Designing a minibinder against galactose-6-phosphate isomerase subunit LacA

The target is LacA from Candidatus Hepatoplasma crinochetorum, possibly one domain of the protein: MKIFIVSKDRFQGYSNNLKNYLEKRLRKDVEIFLFEDELAYLKKVTEISRKIVEKNGEDRLITIDESGGLGFAASAKVKKMIVAQCADEHSAHMTREHNNAMGIALGANITSIYLAKEIARLFLETKFAAGRHMIRIDMLNKLA

The starting design is a 78-residue minibinder: MALFFSESFSSSGDDQVLIVIEPNDDDDDDDDDDDDNNLYLIIFFNTGSGSHVIVMRLSDLSLEQILEIFRNVRSFLQ

A model of the two together, with the target as the first chain:
Amino acid sequence: MKIFIVSKDRFQGYSNNLKNYLEKRLRKDVEIFLFEDELAYLKKVTEISRKIVEKNGEDRLITIDESGGLGFAASAKVKKMIVAQCADEHSAHMTREHNNAMGIALGANITSIYLAKEIARLFLETKFAAGRHMIRIDMLNKLA
Amino acid sequence: MALFFSESFSSSGDDQVLIVIEPNDDDDDDDDDDDDNNLYLIIFFNTGSGSHVIVMRLSDLSLEQILEIFRNVRSFLQ
Repeated sequence: MKIFIVSKDRFQGYSNNLKNYLEKRLRKDVEIFLFEDELAYLKKVTEISRKIVEKNGEDRLITIDESGGLGFAASAKVKKMIVAQCADEHSAHMTREHNNAMGIALGANITSIYLAKEIARLFLETKFAAGRHMIRIDMLNKLA
Repeated sequence: MALFFSESFSSSGDDQVLIVIEPNDDDDDDDDDDDDNNLYLIIFFNTGSGSHVIVMRLSDLSLEQILEIFRNVRSFLQ
């Protein structure tokens, strides 16, 4: 599993802080891409999203811009790409319920770096545990 | 759980803009085994002249158009 951070350069402090945290926590390399040009940022987001889909969704994408909107929109344009907006701890918990989510979009102007670390950790660690699979089925039954 | 995005912009005045990206709820694609979503970019804006809504299918927009939309919304509010 490879982890990609695609970020606007203006948030390089935020994004590098997140990268370093995740590398230490997960003991995995995190590749970071920083862009001053907004169109280049969007193009890289779609490029990485396509590569993730082509690898059967094994890799993970984290986008970082002002609100998360541009990263979300660019990633969501890619067929079969599943991206979630995560702004708080509740959204991070709901992202655990979406075991098909291959990416998250973070807004550096909305979500503190401390909360972003929790969101990203939960997104990356909370895959397909058997107990969580049972809980997900039970929740769907109650909603129907 | 629905995958969606929303962002609101407001000025110091009464003008407000809300951008939403969401699937179309009228689809009835209840047994769809593809991960494809029909996503729409929806802009709600309130101005002194009234309330307005613009609806665009995300698949119909280029990256350049998406960027221009976000920039124009932010510029509209200052």

The site includes a helical stretch of the target from Gly69 to Lys77, another from Glu38 to Thr46, and nearby loop and strand residues such as Ser67 and Gln85. All structures and outcomes here are computed predictions, and none comes from an assay. Each variant is made from the running best, initially the starting design, and compared with it.

Q: Binder alanine 2, a loop residue with no steady target contact, is mutated to arginine. What happens?

A: The variant scores about level with the starting design, which stays the running best. Arg2 finds no steady partner either, so its charge probably has little to act on.

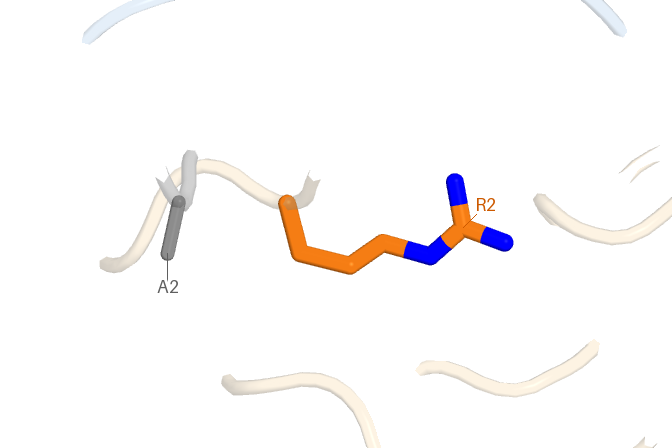
Alanine 2 to arginine, with the old side chain gray and the new one orange; target residues, blue in these close-ups, are too distant to appear. Dashes in these pictures mark polar contacts in a single prediction; a bond that most other predictions lack is treated as absent in the text.

Q: Binder phenylalanine 4, in a loop grazing target Phe72 and Gln85, goes to histidine. Valine 55, on the fourth strand with no steady target contact, goes to arginine. How does the pair fare?

A: Computed binding goes up, and both mutations enter the running best. His4 grazes the same residues, Arg55 makes no steady contact, and binder Leu3 leaves target Ala84. These contacts do not explain the gain, and neither mutation can be credited alone.

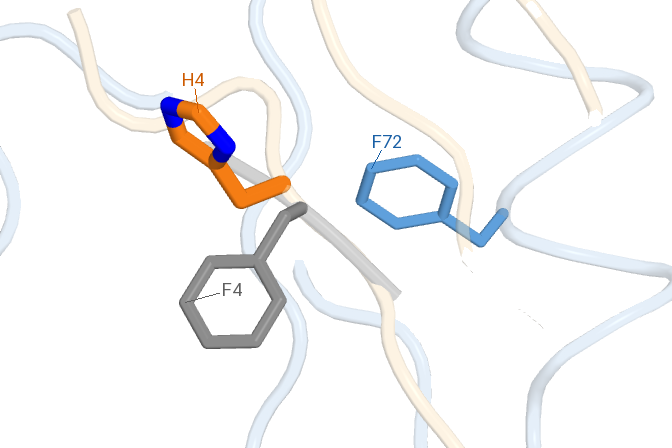
Phenylalanine 4 to histidine, beside target Phe72.

Q: Binder serine 59 sits in a loop and just brushes target Lys77. What does mutating it to lysine do?

A: The variant scores below the running best and is dropped. Lys59 also only brushes Lys77, but placing one positive charge near another may be unfavorable.

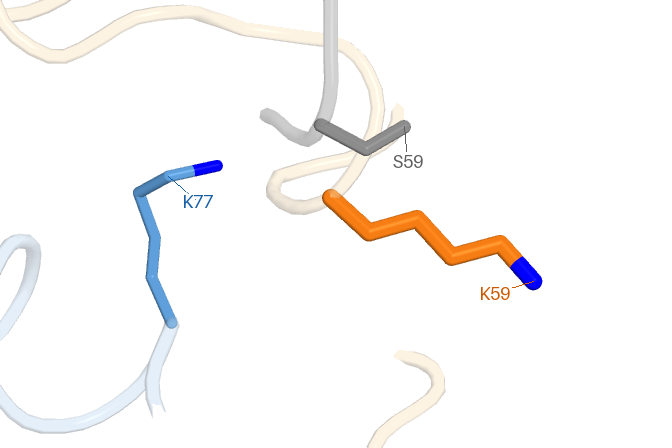
Serine 59 to lysine, with target Lys77.

Q: On the binder's first strand, glutamate 7 hydrogen-bonds to and lies against target Ser67. In its helix, leucine 67 packs against target Glu38, Leu39 and Leu70. What follows from glutamate 7 to valine with leucine 67 to alanine?

A: This variant scores above the running best and replaces it. Val7 lightly touches target Ser67 and Ile110, and Ala67 keeps only Glu38. Binder Leu58 gains target Ala73, while Leu3 loses Val83. A smaller helix residue may let the binder settle differently, or valine may suit the strand better; the two effects cannot be separated.

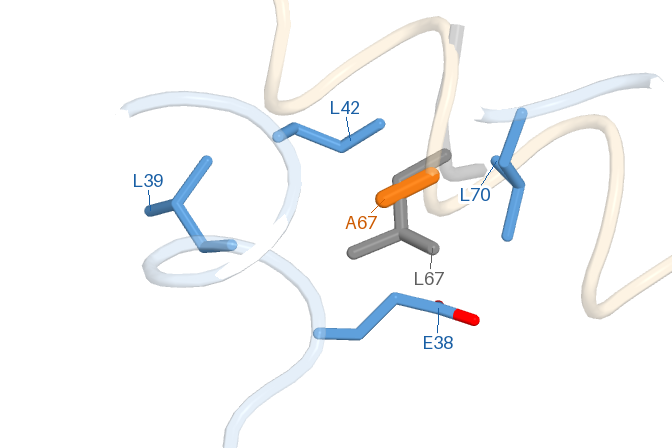
Leucine 67 to alanine, with target Glu38, Leu39, Leu42 and Leu70.

Q: Isoleucine 21, on the binder's second strand, rests on target Phe72 and Ala73. How does a mutation to threonine score?

A: Far below the running best. Thr21 keeps Phe72 but loses Ala73. Binder Phe5 also loses target Gly68 and Gly69, and Leu3 loses Ile82, though Ile19 picks up Gly69. A smaller, more polar side chain probably covers this hydrophobic patch poorly and unsettles the neighboring packing.

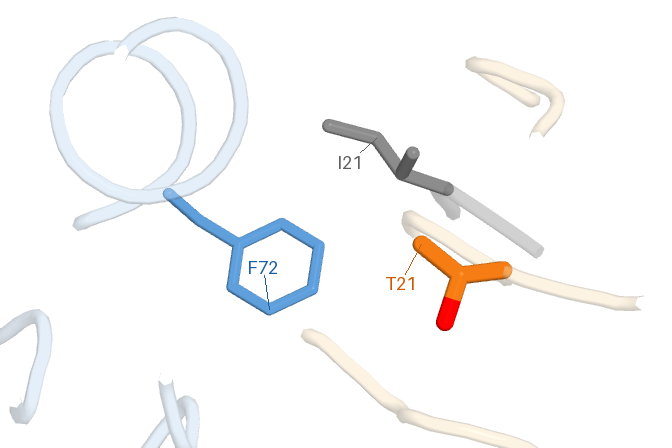
Isoleucine 21 to threonine at target Phe72, with the old binder laid onto the new pose.

Q: In the binder's helix, glutamate 64 lies against target Leu39, and arginine 74 forms a salt bridge with target Glu38 while sitting near the like-charged Lys8. What comes of glutamate 64 to tyrosine plus arginine 74 to asparagine?

A: Computed binding goes down, so neither is kept. Tyr64 hardly reaches Leu39, and Asn74 has no steady contact. Losing the salt bridge may outweigh any relief from Lys8, but the weaker contact at 64 could also be responsible.

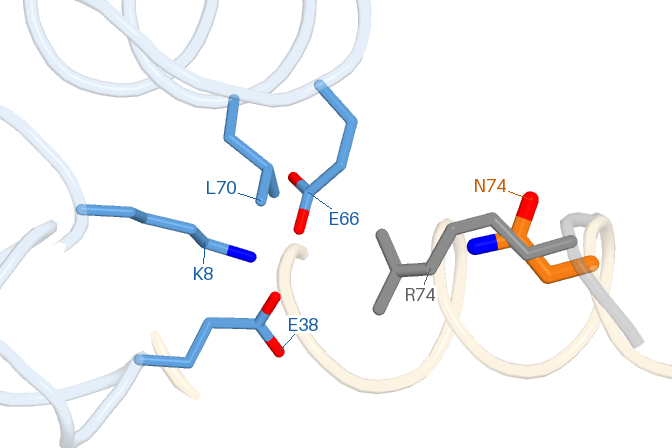
Arginine 74 to asparagine, with target Lys8, Glu38, Glu66 and Leu70.

Q: Binder aspartate 34 skims target Lys79, and asparagine 37, in the same loop, has no steady contact. What if aspartate 34 goes to asparagine and asparagine 37 to aspartate?

A: Computed binding holds about steady, and the running best stands. Asn34 loses its contact, while Asp37 skims target Ala76 and Lys77. Moving a charge along this acidic loop seems only to trade one marginal contact for another.

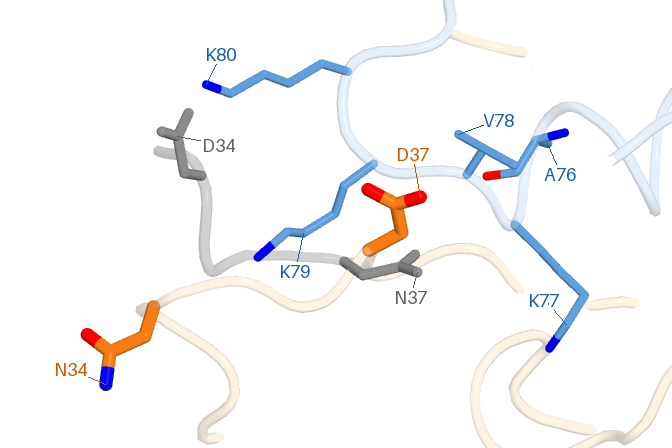
Aspartate 34 to asparagine and asparagine 37 to aspartate, near target Ala76, Lys77 and Lys79.

Q: Binder serine 59, at the edge of target Lys77, goes to asparagine. Phenylalanine 70, which packs from the helix onto target Gly69 and Leu70, goes to leucine. What is the result?

A: The pair scores below the running best. Both new residues keep the old partners, but binder Phe9 loses target Ser67. Glycine leaves an open, flat surface that a ring may cover better than leucine does, although a cost from Asn59 cannot be excluded.

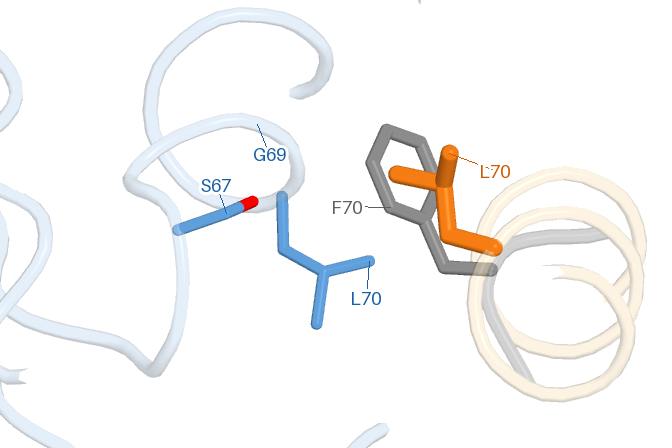
Phenylalanine 70 to leucine, with target Ser67, Gly69 and Leu70.

Q: Binder isoleucine 21, on target Phe72 and Ala73, goes to tyrosine. Leucine 39, packed from the third strand against target Ala76, goes to methionine. Which way does computed binding move?

A: It goes down sharply. Yet Tyr21 retains both partners and adds packing and a backbone hydrogen bond with target Gly69, while Met39 moves to Phe72. The contacts alone do not explain the drop. Tyrosine may be too bulky here, or the move away from Ala76 may contribute.

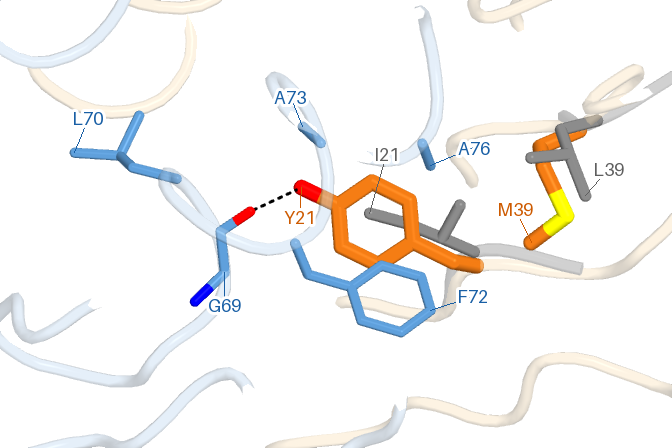
Isoleucine 21 to tyrosine and leucine 39 to methionine, with target Gly69, Phe72, Ala73 and Ala76.

Q: Binder leucine 3, in a loop against target Ile82, goes to alanine, and serine 59, brushing target Lys77, goes to aspartate. How does this compare?

A: It scores about even with the running best and is not carried forward. Ala3 rests on target Phe72 instead, and Asp59 still only brushes Lys77, with no salt bridge. Both positions appear to tolerate these residues, unless opposite effects cancel.

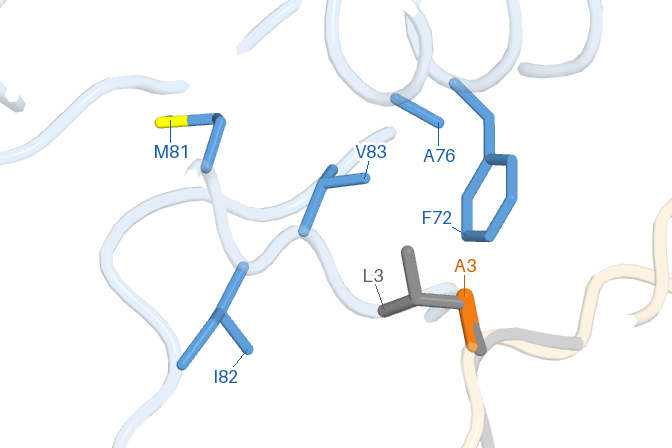
Leucine 3 to alanine, with target Phe72, Ile82 and Val83.

Q: Binder phenylalanine 70 covers target Gly69 and Leu70, and arginine 71 forms a salt bridge with target Glu38. What happens with phenylalanine 70 to lysine and arginine 71 to histidine?

A: The variant scores far below the running best. The prediction cannot place it reliably, so no new contacts can be described. Putting a charge on a nonpolar patch and removing a salt-bridging arginine could each be costly.

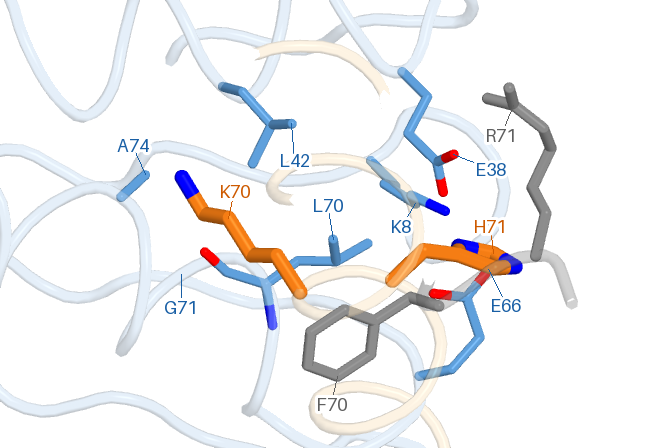
Phenylalanine 70 to lysine and arginine 71 to histidine, laid onto the earlier pose, with target Glu38, Leu42 and Leu70.

Q: Phenylalanine 5, on the binder's first strand, packs against target Gly68, Gly69, Phe72 and Gln85. It goes to arginine, while isoleucine 21, on target Phe72 and Ala73, goes to glutamine. What is predicted?

A: Computed binding goes down steeply. The binder shifts, with Arg5 holding only Phe72 and Gln21 making no steady contact. Binder Ile19 moves onto target Phe72 and Ala73, and Leu3 loses Ile82. Polar side chains probably match this largely nonpolar surface badly, though the share of each mutation is unknown.

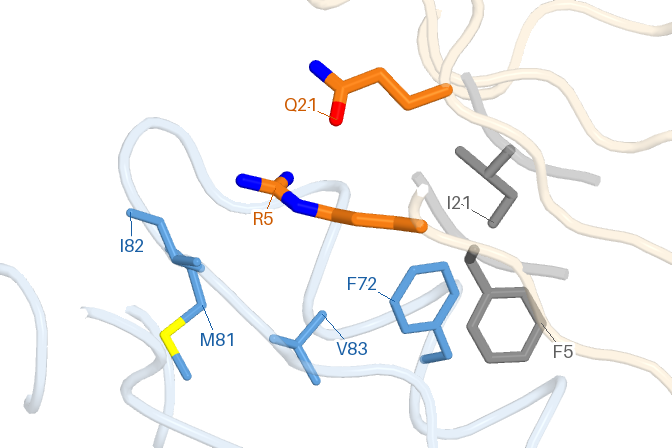
Phenylalanine 5 to arginine and isoleucine 21 to glutamine, near target Phe72, Ile82 and Val83, with the old binder laid onto the new pose.

Q: Aspartate 35, in the binder's acidic loop, makes glancing contact with target Lys79. What does a mutation to glutamate do?

A: Computed binding is essentially unchanged, and the running best stays. The longer Glu35 packs against Lys79, and binder Leu3 regains target Val83. Such contacts may be too peripheral to matter much.

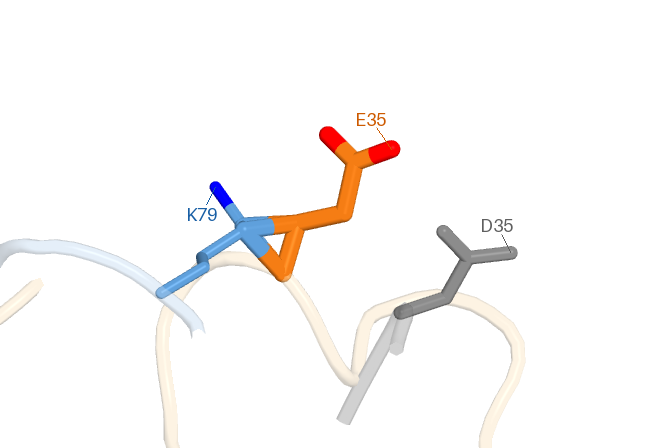
Aspartate 35 to glutamate, with target Lys79.

Q: Neither binder histidine 52, on the fourth strand, nor glutamate 68, in the helix, steadily touches the target. What about histidine 52 to glutamate with glutamate 68 to glutamine?

A: The variant scores on a par with the running best and is set aside. Neither new residue makes steady contact, which probably explains the lack of effect.

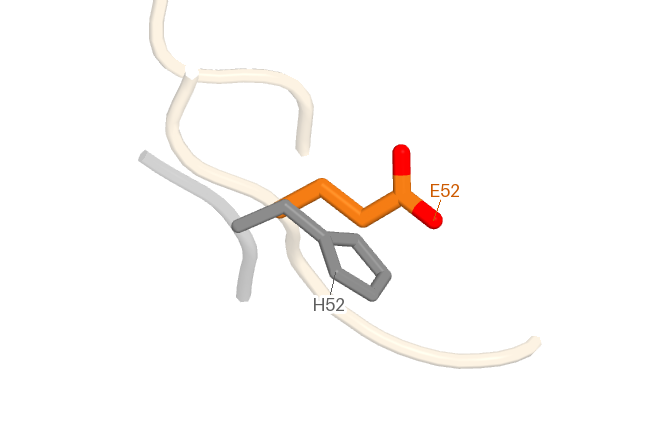
Histidine 52 to glutamate, with no target residue near enough to draw.

Q: Binder leucine 61, in the loop before the helix, makes a backbone hydrogen bond with target Lys77. How does a mutation to glutamate fare?

A: It scores far below the running best, and no trustworthy bound arrangement emerges. A backbone bond needs no particular side chain, so it does not itself explain the loss. Leucine may anchor the loop within the binder, a job that glutamate would do poorly.

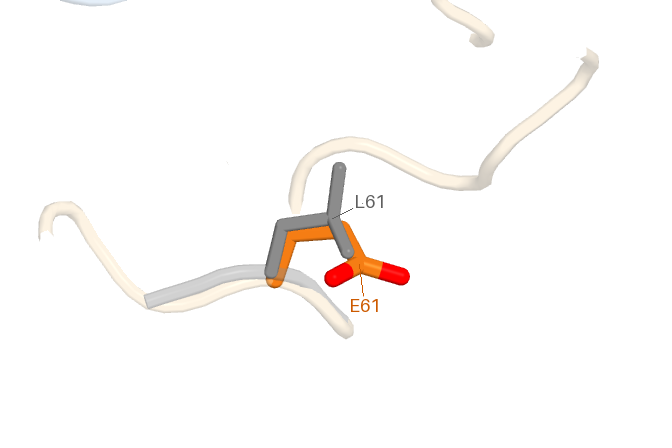
Leucine 61 to glutamate, with no target residue within drawing range.

Q: Phenylalanine 9, on the binder's first strand, lies against target Ser67. What follows when it is mutated to leucine?

A: Computed binding goes up, making this variant the running best. Leu9 still lies against Ser67, while binder Leu39 loses target Ala76. The smaller side chain may fit this loop more easily, but the contacts give no clear reason.

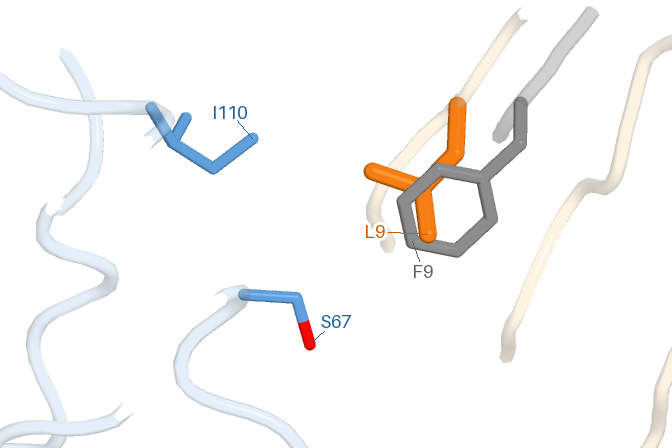
Phenylalanine 9 to leucine, with target Ser67 and Ile110.

Q: Binder phenylalanine 5, on target Gly68, Gly69, Phe72 and Gln85, goes to glutamine, and isoleucine 21, on target Phe72 and Ala73, goes to glutamate. Where does this variant score?

A: Far below the running best. The binder shifts, Gln5 only grazes target Phe72, Ala84 and Gln85, and Glu21 has no steady contact. Binder Ser6 loses its backbone hydrogen bond to Gln85, Val7 trades target Ile110 for Gln85, and Leu9 leaves Ser67. New packing by binder Ile19 and Leu58 apparently cannot replace the two hydrophobic side chains.

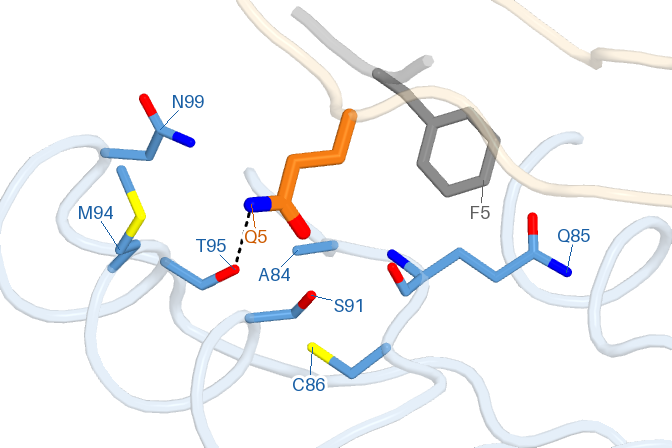
Phenylalanine 5 to glutamine, near target Ala84, Gln85 and Met94, with the old binder laid onto the new pose.

Q: What happens when binder phenylalanine 5, covering target Gly68, Gly69, Phe72 and Gln85, is mutated to arginine by itself?

A: Computed binding goes down a long way. Arg5 keeps only Gln85. Binder Ser6 loses its backbone hydrogen bond, Val7 moves from target Ile110 to Gly69, and Leu9 leaves Ser67. This mutation alone is enough for a large loss, suggesting that the ring both covers the glycine-rich surface and positions the strand.

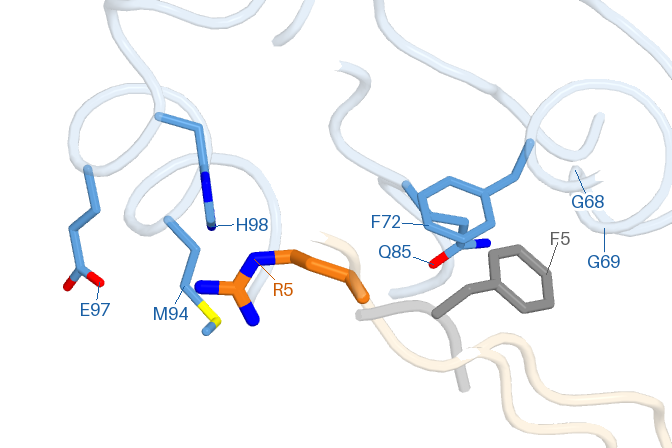
Phenylalanine 5 to arginine, with target Gly68, Gly69, Phe72 and Gln85.

The overall best carries phenylalanine 4 to histidine, glutamate 7 to valine, phenylalanine 9 to leucine, valine 55 to arginine and leucine 67 to alanine. It scores far above the start, with a confidently predicted interface: MALHFSVSLSSSGDDQVLIVIEPNDDDDDDDDDDDDNNLYLIIFFNTGSGSHVIRMRLSDLSLEQIAEIFRNVRSFLQ

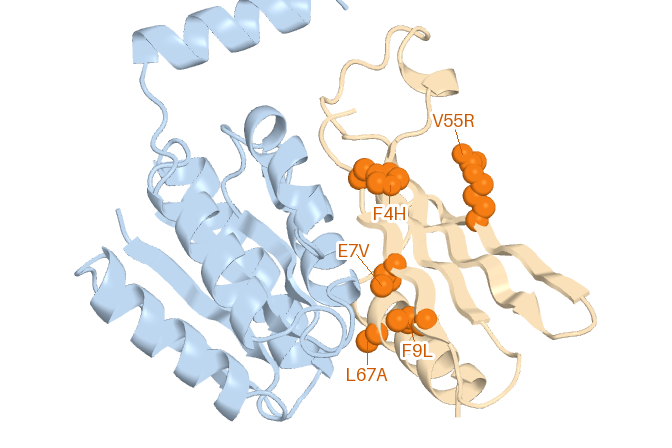
The final complex, with the target pale blue, the binder pale orange and side chains that differ from the start as orange spheres.

The predictions favor hydrophobic cover for the target from Gly68 to Ala73. That means an aromatic ring at binder position 5, a medium-sized nonpolar side chain such as isoleucine at 21, and probably phenylalanine at 70. Single mutations support the first two, whereas position 70 is changed only in pairs. Leucine at 61 also matters, perhaps by shaping the loop that hydrogen-bonds to target Lys77.

Around this center, the best model packs binder Leu58, Leu63 and Ile66 against the target's helices, bonds Ser6 to target Gln85 through the backbone, and pairs Arg71 and Arg74 with target Glu38. These are not tested singly. The predictions prefer leucine to phenylalanine at binder position 9, and favor Val7 with Ala67 and His4 with Arg55 as pairs.

They argue against polar or charged side chains at binder positions 5, 21 and 61, against lysine at 59 beside target Lys77, and more tentatively against tyrosine at 21 or removing either helix arginine. Extra contacts, particularly at the rim, do not by themselves raise computed binding.